The target is TATA-box-binding protein B.

Target sequence: MSTLADTIHIENVVASSDLGQELALDQLSTDLPGAEYNPEDFPGVVYRLQEPKSATLIFRSGKVVCTGAKSVDDVHEALGIVFGDIRELGIDVTSNPPIEVQNIVSSASLEQSLNLNAIAIGLGLEQIEYEPEQFPGLVYRLDDPDVVVLLFGSGKLVITGGQNPDEAEQALAHVQDRLTELGLLD

Starting antibody Fv, numbered sequentially along each chain: VH: QVQLQQSGPRLVRPSQTLSLTCAISGDLNALLGSAWSWIRQSPSRGLEWLGRTLIAFEVYNDYAVSVKSRITVNPDTSRNQFTLQLNSVTPEDTALYYCARLDLVTRAFDIWGQGTLVTVSS VL: QSALTQPASVSGSPGQSITISCTGTSSDVKRLDDVSWYQQHPDKAPKVLLYEVSERPSGVSSRFSGSKSGNTASLTISGLQAEDQADYHCSSASLSSPVVFGGGTKLTVL

Folding the sequences together gives this model.
Amino acid sequence: MSTLADTIHIENVVASSDLGQELALDQLSTDLPGAEYNPEDFPGVVYRLQEPKSATLIFRSGKVVCTGAKSVDDVHEALGIVFGDIRELGIDVTSNPPIEVQNIVSSASLEQSLNLNAIAIGLGLEQIEYEPEQFPGLVYRLDDPDVVVLLFGSGKLVITGGQNPDEAEQALAHVQDRLTELGLLD
Amino acid sequence: QVQLQQSGPRLVRPSQTLSLTCAISGDLNALLGSAWSWIRQSPSRGLEWLGRTLIAFEVYNDYAVSVKSRITVNPDTSRNQFTLQLNSVTPEDTALYYCARLDLVTRAFDIWGQGTLVTVSS
Amino acid sequence: QSALTQPASVSGSPGQSITISCTGTSSDVKRLDDVSWYQQHPDKAPKVLLYEVSERPSGVSSRFSGSKSGNTASLTISGLQAEDQADYHCSSASLSSPVVFGGGTKLTVL
């Protein structure tokens, strides 16, 4: 259980927030060093940070999306930096804007090859989608946690749809337990 | 890792609409904060970016100038996929079509579909 | 729309090093700061080798390295192996600029 949990790696965290006011994006992009804005290509300002590595999309409405973070702590840190940089320009950013984690994508491994056909039969067709001619992975939708697990023949997993970092570990444990009960894991 | 699976017809007649689908592993909300593109490849032109969709608070699309008058890219959240429609095709649209993800941090296309060879001929 | 120029083909023997160039116009000097490189084997999709000139994704061999001087980016493959025989593409892409690809380079391992 805990040994396989060490295989979990957060690949991406996406979070949103709201600065609480409309923004003059032309001026903002001029005033934020390294910010990019070309409304013919994309209507928001793209503001990338080196540490933590991330990209924040800043829209005219004051709404923001931060992507590319490798942890929930990092996405909070990144947005805190972005808010601070904008405040230093004299823009009245809402105090302590709420940050909502929208999605966490994680990878993990069962560290053994899987027979996806046998797993599809064992889990039951109501809980899974497996169409290998359309997609090589087995799609396993969980209710608790409310995430989607993609299983691959190599034993690798992708866990997506989570909003809480604990959900990847819970999903991995669930899958491990179910496959062990079915005699499909060593 | 997120994976992409393509589907659609392989033969299209001139003047018709080319339609392709790219199915994305997992929840379509995983699209938030990435740009999802169509890229085609032919011996004469190499790799050619056609357009993209990005989902944030709204759907944001952008298209290459060369096809802008004929192209539509749409996400389909109910099916966890996005589509390409290219109108009024000619034999010069014959190509191997890929869907791909642009990672906004690295600015690289780090995930690609398997490719669909589309032939435009009578 | 800018194009990136690559040699049509290069060749090398096992164990040697080879370099593939990707050249833009003088207006492309800054845009090549985010150049990425892709390896494509026959009948397979491209796979990213490098991004931001020289950064390697996890799992990509250190035999692949990148550099940039002016309006020319370069991919270097050291210790050439038979499985390196493939097509190689450079690209510059972002949300805030037009996406461009190089014409591609066929690498033959002799």

All structures and binding effects here are model predictions, so experiments might show something different.

Problem 1. Does heavy-chain V105I, in CDR-H3, improve predicted binding over the starting design, our initial reference?

Solution. No, it is a regression. Val105 packs against target Lys53, Ser54 and Ala55, and its backbone hydrogen-bonds to target Arg48. The isoleucine candidate cannot be placed reliably, so a site too tight for the extra carbon is only an inference.

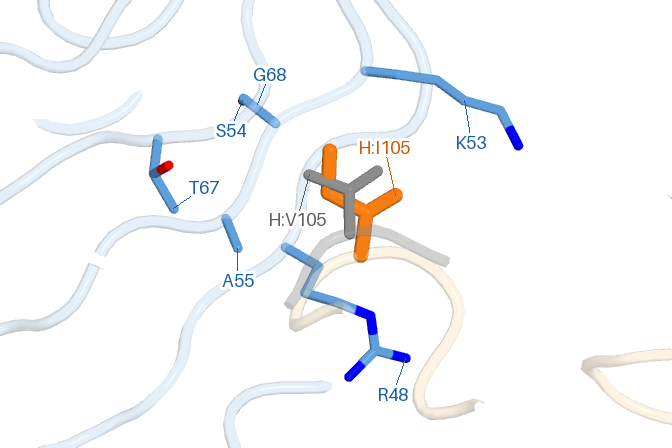
Heavy-chain V105I near target Arg48, Lys53, Ser54 and Ala55, with the old side chain gray, the new one orange and target residues blue. Throughout, dashed lines are the polar contacts of just the one model drawn; the description keeps to bonds found in a majority of the models.

Problem 2. True or false: light-chain L95M, in CDR-L3, weakens predicted binding.

Solution. False; it barely shifts. Methionine covers the same hydrophobic pair as leucine, target Phe42 and Val46. New contacts elsewhere, including heavy-chain Leu28 against target Thr160, bring no clear benefit, and the reference stands.

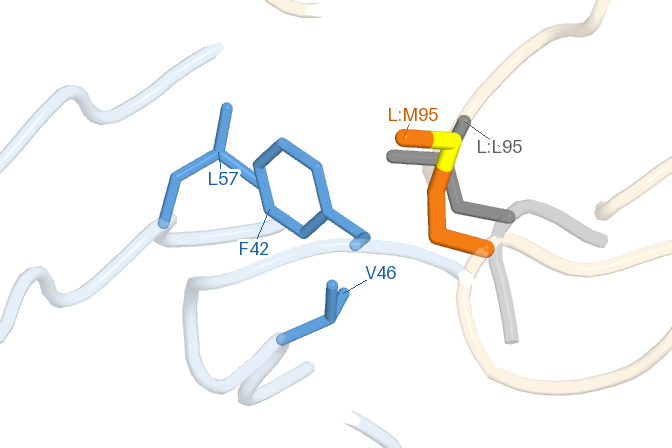
Light-chain L95M beside target Phe42, Val46 and Leu57.

Problem 3. Gain, loss or no change from light-chain L95F?

Solution. Essentially no predicted change, so leucine stays. Phenylalanine also rests on target Phe42 and Val46, suggesting that this patch accepts various hydrophobic shapes. Elsewhere, light-chain Asp34 gains a salt bridge to target Arg48, while heavy-chain Leu54 loses touch with target Leu57.

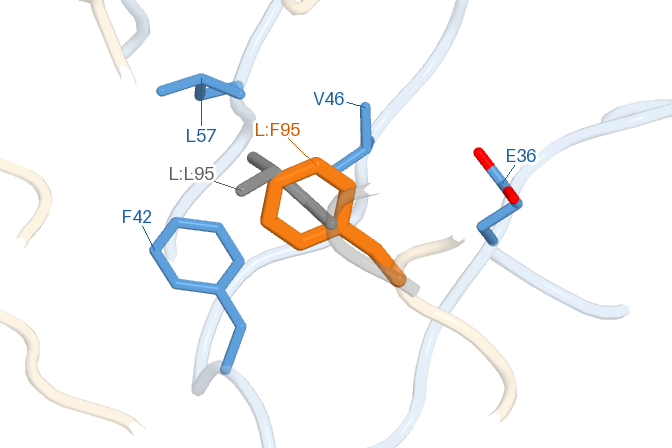
Light-chain L95F with target Glu36, Phe42, Val46 and Leu57.

Problem 4. Is modelled binding diminished by heavy-chain G33D, in CDR-H1?

Solution. No, it is enhanced, and this candidate becomes the reference. Glycine offers a backbone hydrogen bond to target Thr67; aspartate instead hydrogen-bonds to target Asn12 and packs against Val14. Neighboring heavy-chain Leu32 leaves target Val14 and Gln102, while light-chain Asp34 pairs with target Arg48. Having a side chain that reaches the target from position 33 plausibly explains the gain.

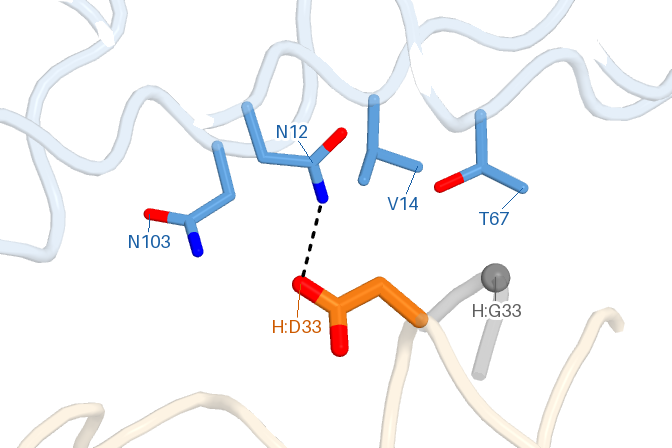
Heavy-chain G33D among target Asn12, Val14, Thr67 and Asn103.

Problem 5. Assess whether light-chain S96H, in CDR-L3, is likely to gain or lose affinity.

Solution. It is predicted to lose a great deal and is discarded. Serine lies against target Glu36, whereas histidine yields no trustworthy bound structure. Its ring may be too bulky beside this target loop.

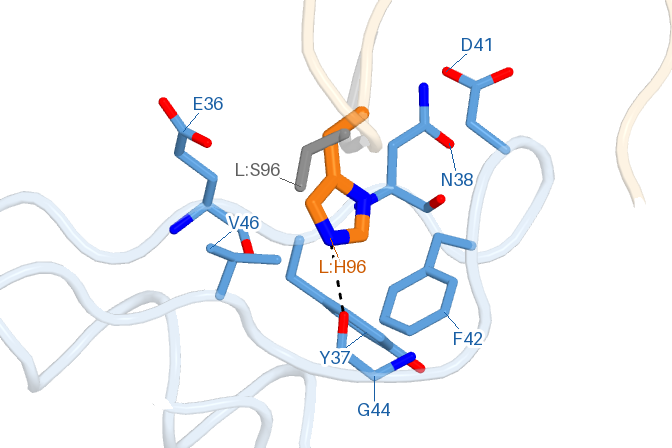
Light-chain S96H beside target Glu36, Tyr37, Asn38 and Asp41.

Problem 6. Does light-chain D34N, in CDR-L1, represent an improvement in predicted binding?

Solution. No, a regression, so aspartate stays. Asp34 forms a salt bridge with target Arg48 while sitting near the like-charged target Glu36. Neutral asparagine holds no stable contact, suggesting that the attraction is worth more than the repulsion costs.

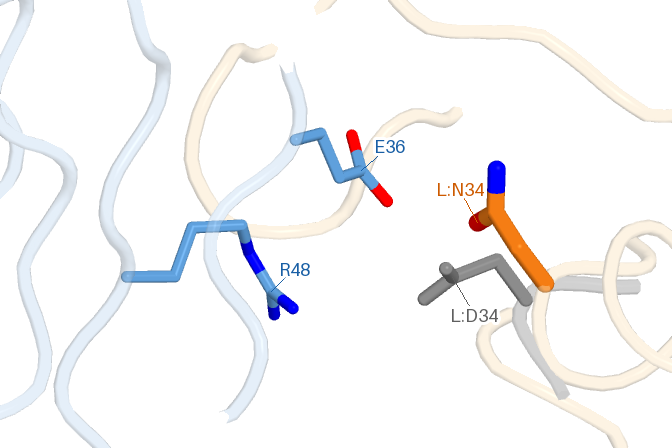
Light-chain D34N with target Glu36 and Arg48.

Problem 7. True or false: heavy-chain N29I, in CDR-H1, makes the antibody a weaker binder.

Solution. True, it is predicted to be much weaker. In the reference, Asn29 packs against target Asn103 and hydrogen-bonds to it. Isoleucine has no polar side-chain group and finds no lasting partner, and heavy-chain Leu28 also loses target Val148. The amide may help position this loop, and it is retained.

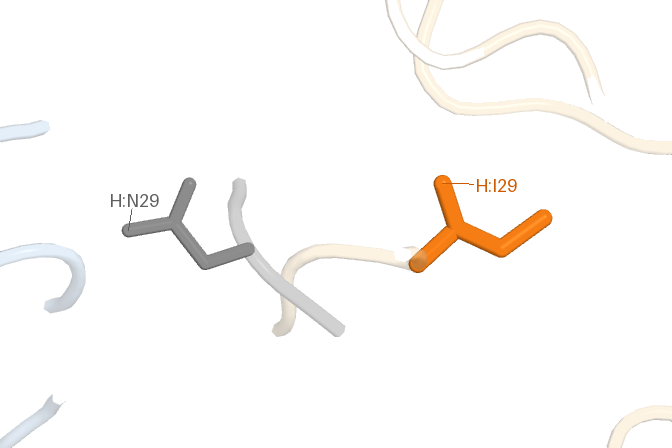
Heavy-chain N29I, with the old binder overlaid on the new pose and no target residue within drawing range.

Problem 8. Gain, loss or no change from heavy-chain L54W, in CDR-H2?

Solution. A large predicted loss, leaving the reference unchanged. Leu54 makes a hydrophobic contact with target Phe42. Tryptophan's much larger ring system may not fit there, though no dependable structure is available to confirm this.

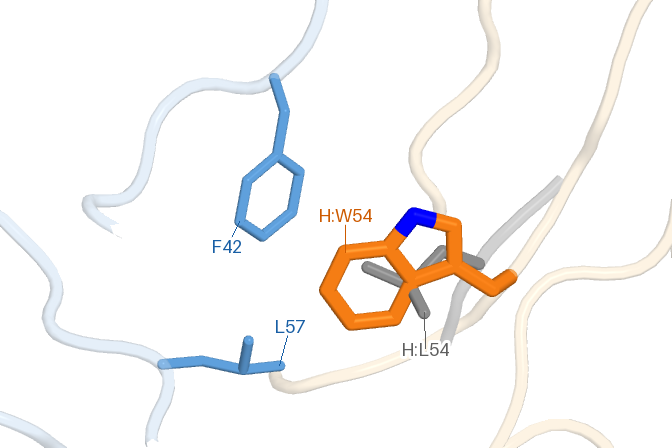
Heavy-chain L54W next to target Phe42 and Leu57.

Problem 9. Is computed binding diminished in the heavy-chain V105M candidate?

Solution. Yes, severely, so valine stays. As with isoleucine, valine's fit against target Lys53, Ser54 and Ala55 gives way to an uncertain placement. Both replacements are hydrophobic but larger, which points to limited room.

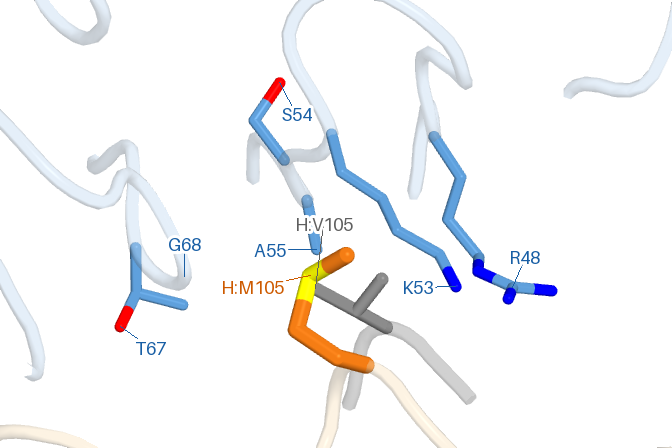
Heavy-chain V105M near target Arg48, Lys53, Ser54 and Ala55.

Problem 10. Assess whether affinity is likely to rise or fall with light-chain S96K.

Solution. It is expected to fall sharply, and serine is kept. Lysine would complement the charge of target Glu36, which serine touches, yet the candidate has no well-defined binding arrangement. Together with histidine, this suggests that small size matters more here than charge.

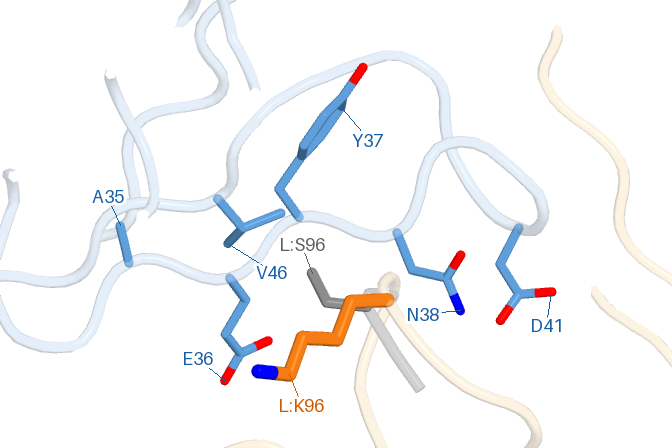
Light-chain S96K beside target Glu36, Tyr37, Asn38 and Asp41.

Problem 11. Does heavy-chain L28T, in CDR-H1, improve binding to the target?

Solution. Yes, it is a predicted improvement and becomes the reference. Leucine packs against target Val148 and Leu150. Threonine gives up Leu150 but keeps Val148, and hydrogen-bonds to target Thr160 through both backbone and side chain. Its methyl and hydroxyl groups seem well matched to this partly hydrophobic, partly polar surface.

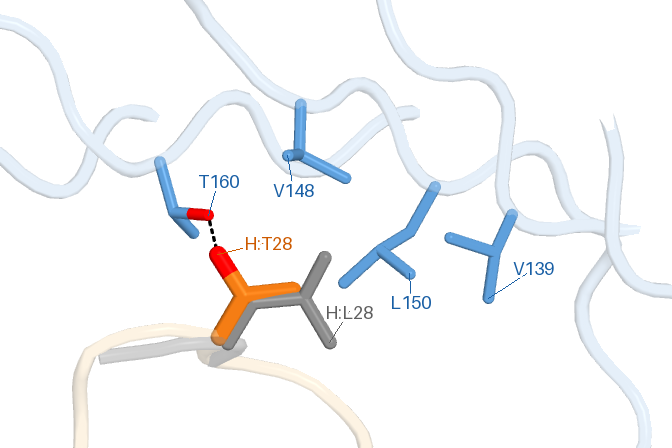
Heavy-chain L28T with target Val148, Leu150 and Thr160.

Problem 12. True or false: light-chain D34K weakens modelled binding.

Solution. True, it becomes weaker, and the mutation is dropped. Lysine sacrifices the salt bridge to target Arg48 and only grazes target Glu36. Light-chain Glu52 also loses its bridge to target Lys53. As with asparagine, removing the negative charge appears costly.

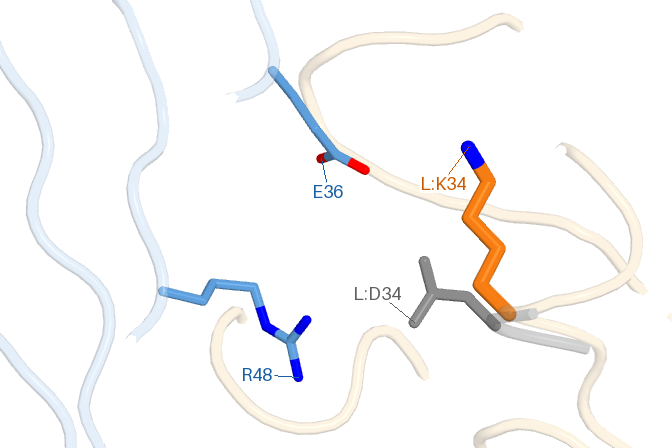
Light-chain D34K with target Glu36 and Arg48.

Problem 13. Gain, loss or no change from heavy-chain D33Y/R107Q, in CDR-H1 and CDR-H3?

Solution. A predicted gain, and both mutations enter the reference. Tyr33 gives up the hydrogen bond to target Asn12 but spreads across target Val14, Val65 and Gln102. Gln107 still lies against target Arg48, shedding arginine's like-charge repulsion there along with its salt bridge to target Glu36. Heavy-chain Leu104 also picks up target Leu57. Broader packing and reduced repulsion may both help, but neither mutation is tested alone.

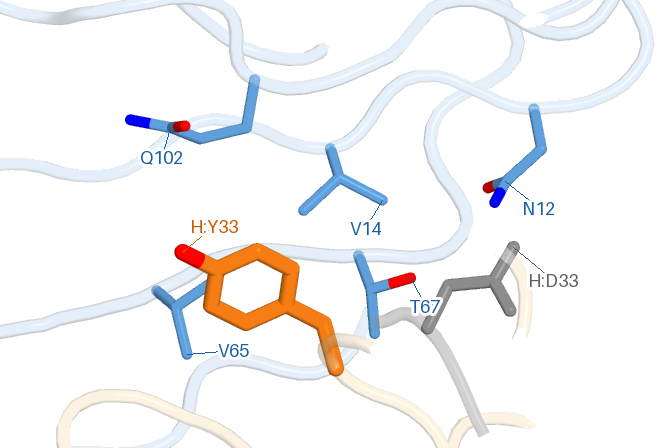
Heavy-chain D33Y among target Asn12, Val14, Val65 and Gln102.

Problem 14. Is predicted binding diminished when heavy-chain Y33L is combined with light-chain S96K?

Solution. Yes, greatly, and neither is kept. Leu33 retains target Val14 and Val65 but trades Gln102 for Thr67. Lys96 now forms a salt bridge with target Glu36 and a backbone hydrogen bond to Asn38, yet heavy-chain Leu54 and Leu104 lose target Leu57 and Thr67, respectively. The earlier S96K result makes lysine a likely contributor, while the effect of Y33L remains unresolved.

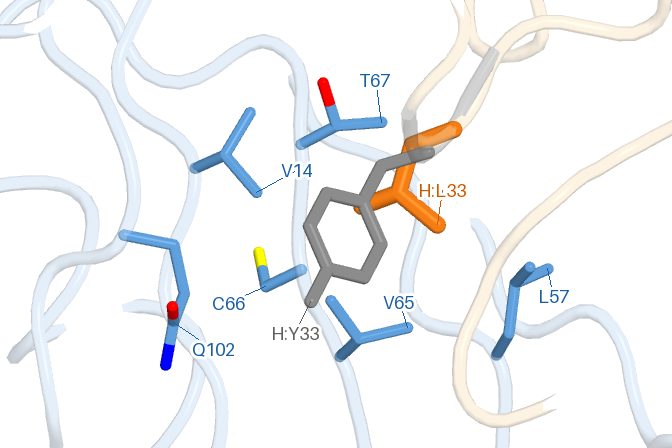
Heavy-chain Y33L among target Val14, Val65, Thr67 and Gln102.

Problem 15. Assess whether heavy-chain D27H/Y60V, in CDR-H1 and CDR-H2, is likely to gain or lose affinity.

Solution. Likely neither; predicted affinity holds and the reference stays. Asp27 touches only target Thr160, whereas histidine adds packing with target Val147, Val148 and Gly161 and hydrogen bonds to Asp146 and Thr160. Val60 keeps target Phe42 and Pro43 but lacks tyrosine's reach to Phe59, and heavy-chain Thr28 loses target Val148. The effects may cancel, or both may be small.

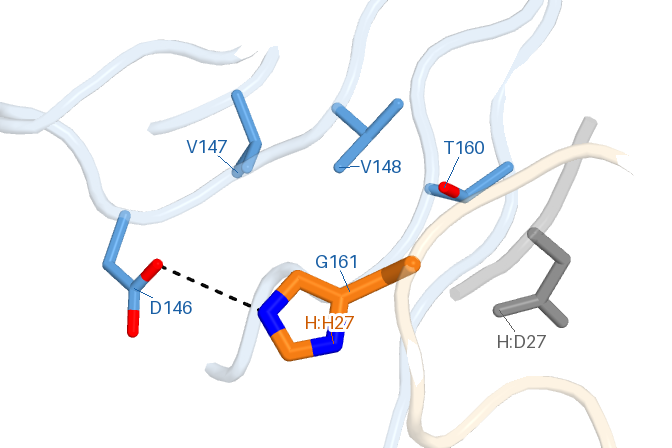
Heavy-chain D27H near target Asp146, Val147, Val148, Thr160 and Gly161, with the old binder overlaid on the new pose.

Problem 16. Does light-chain S97D, in CDR-L3, represent an improvement in binding?

Solution. No; predicted binding is neither better nor worse, and serine remains. Both residues merely brush target Asp41, which may explain why the added charge matters little. Heavy-chain Val105 loses target Ala55 without evident cost.

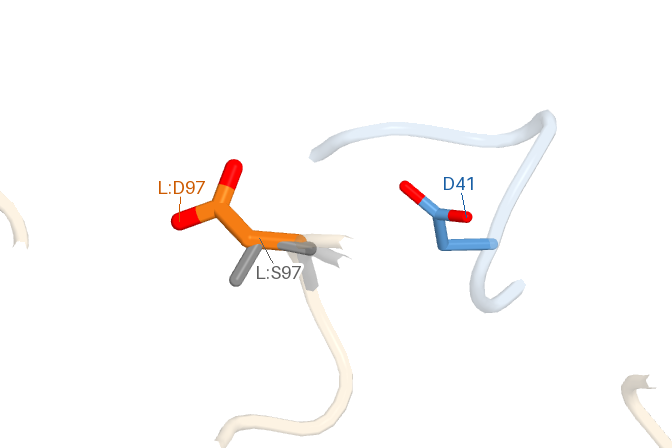
Light-chain S97D beside target Asp41.

The best design is the candidate from Problem 13. It carries heavy-chain L28T/G33Y/R107Q with an unchanged light chain, has a confidently modelled interface, and is predicted to bind far better than the starting antibody.

Final sequence: VH: QVQLQQSGPRLVRPSQTLSLTCAISGDTNALLYSAWSWIRQSPSRGLEWLGRTLIAFEVYNDYAVSVKSRITVNPDTSRNQFTLQLNSVTPEDTALYYCARLDLVTQAFDIWGQGTLVTVSS VL: QSALTQPASVSGSPGQSITISCTGTSSDVKRLDDVSWYQQHPDKAPKVLLYEVSERPSGVSSRFSGSKSGNTASLTISGLQAEDQADYHCSSASLSSPVVFGGGTKLTVL

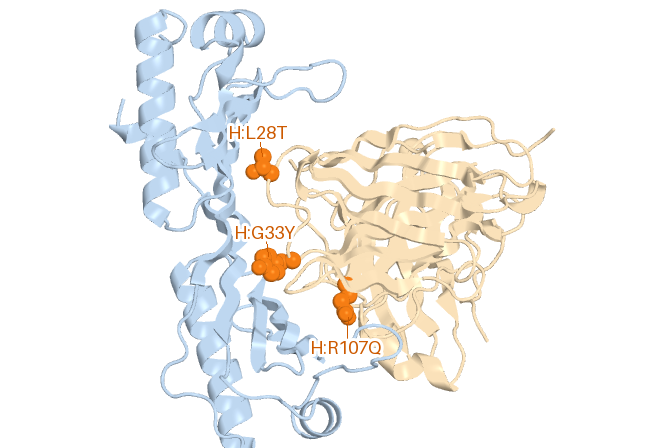
The whole final complex, with the target pale blue, the binder pale orange and the side chains that differ from the start as orange spheres.

The predictions favor hydrophobic and aromatic coverage of the target's strands and the adjoining loop. Heavy-chain Tyr33 and Phe57 cover the surface around target Val14 and Val65, while heavy-chain Leu54, Tyr60 and Leu104 between them cover target Phe42, Leu57 and Phe59. Light-chain position 95 extends this patch about equally well as leucine, methionine or phenylalanine.

Around that core, the model favors matched polar partners: heavy-chain Thr28 for target Thr160, heavy-chain Asn29 for target Asn103, and acidic light-chain Asp34 for target Arg48. Light-chain Glu52 adds bridges to target Arg48 and Lys53. Neutral heavy-chain Gln107 suits the space beside Arg48, at least in combination with Tyr33.

The predictions argue against enlarging heavy-chain Val105 or light-chain Ser96, placing tryptophan at heavy-chain position 54, swapping heavy-chain Asn29 for a hydrophobic residue, or removing the negative charge of light-chain Asp34. Added contacts alone do not ensure better predicted binding, so each should be weighed against what the rest of the interface gives up.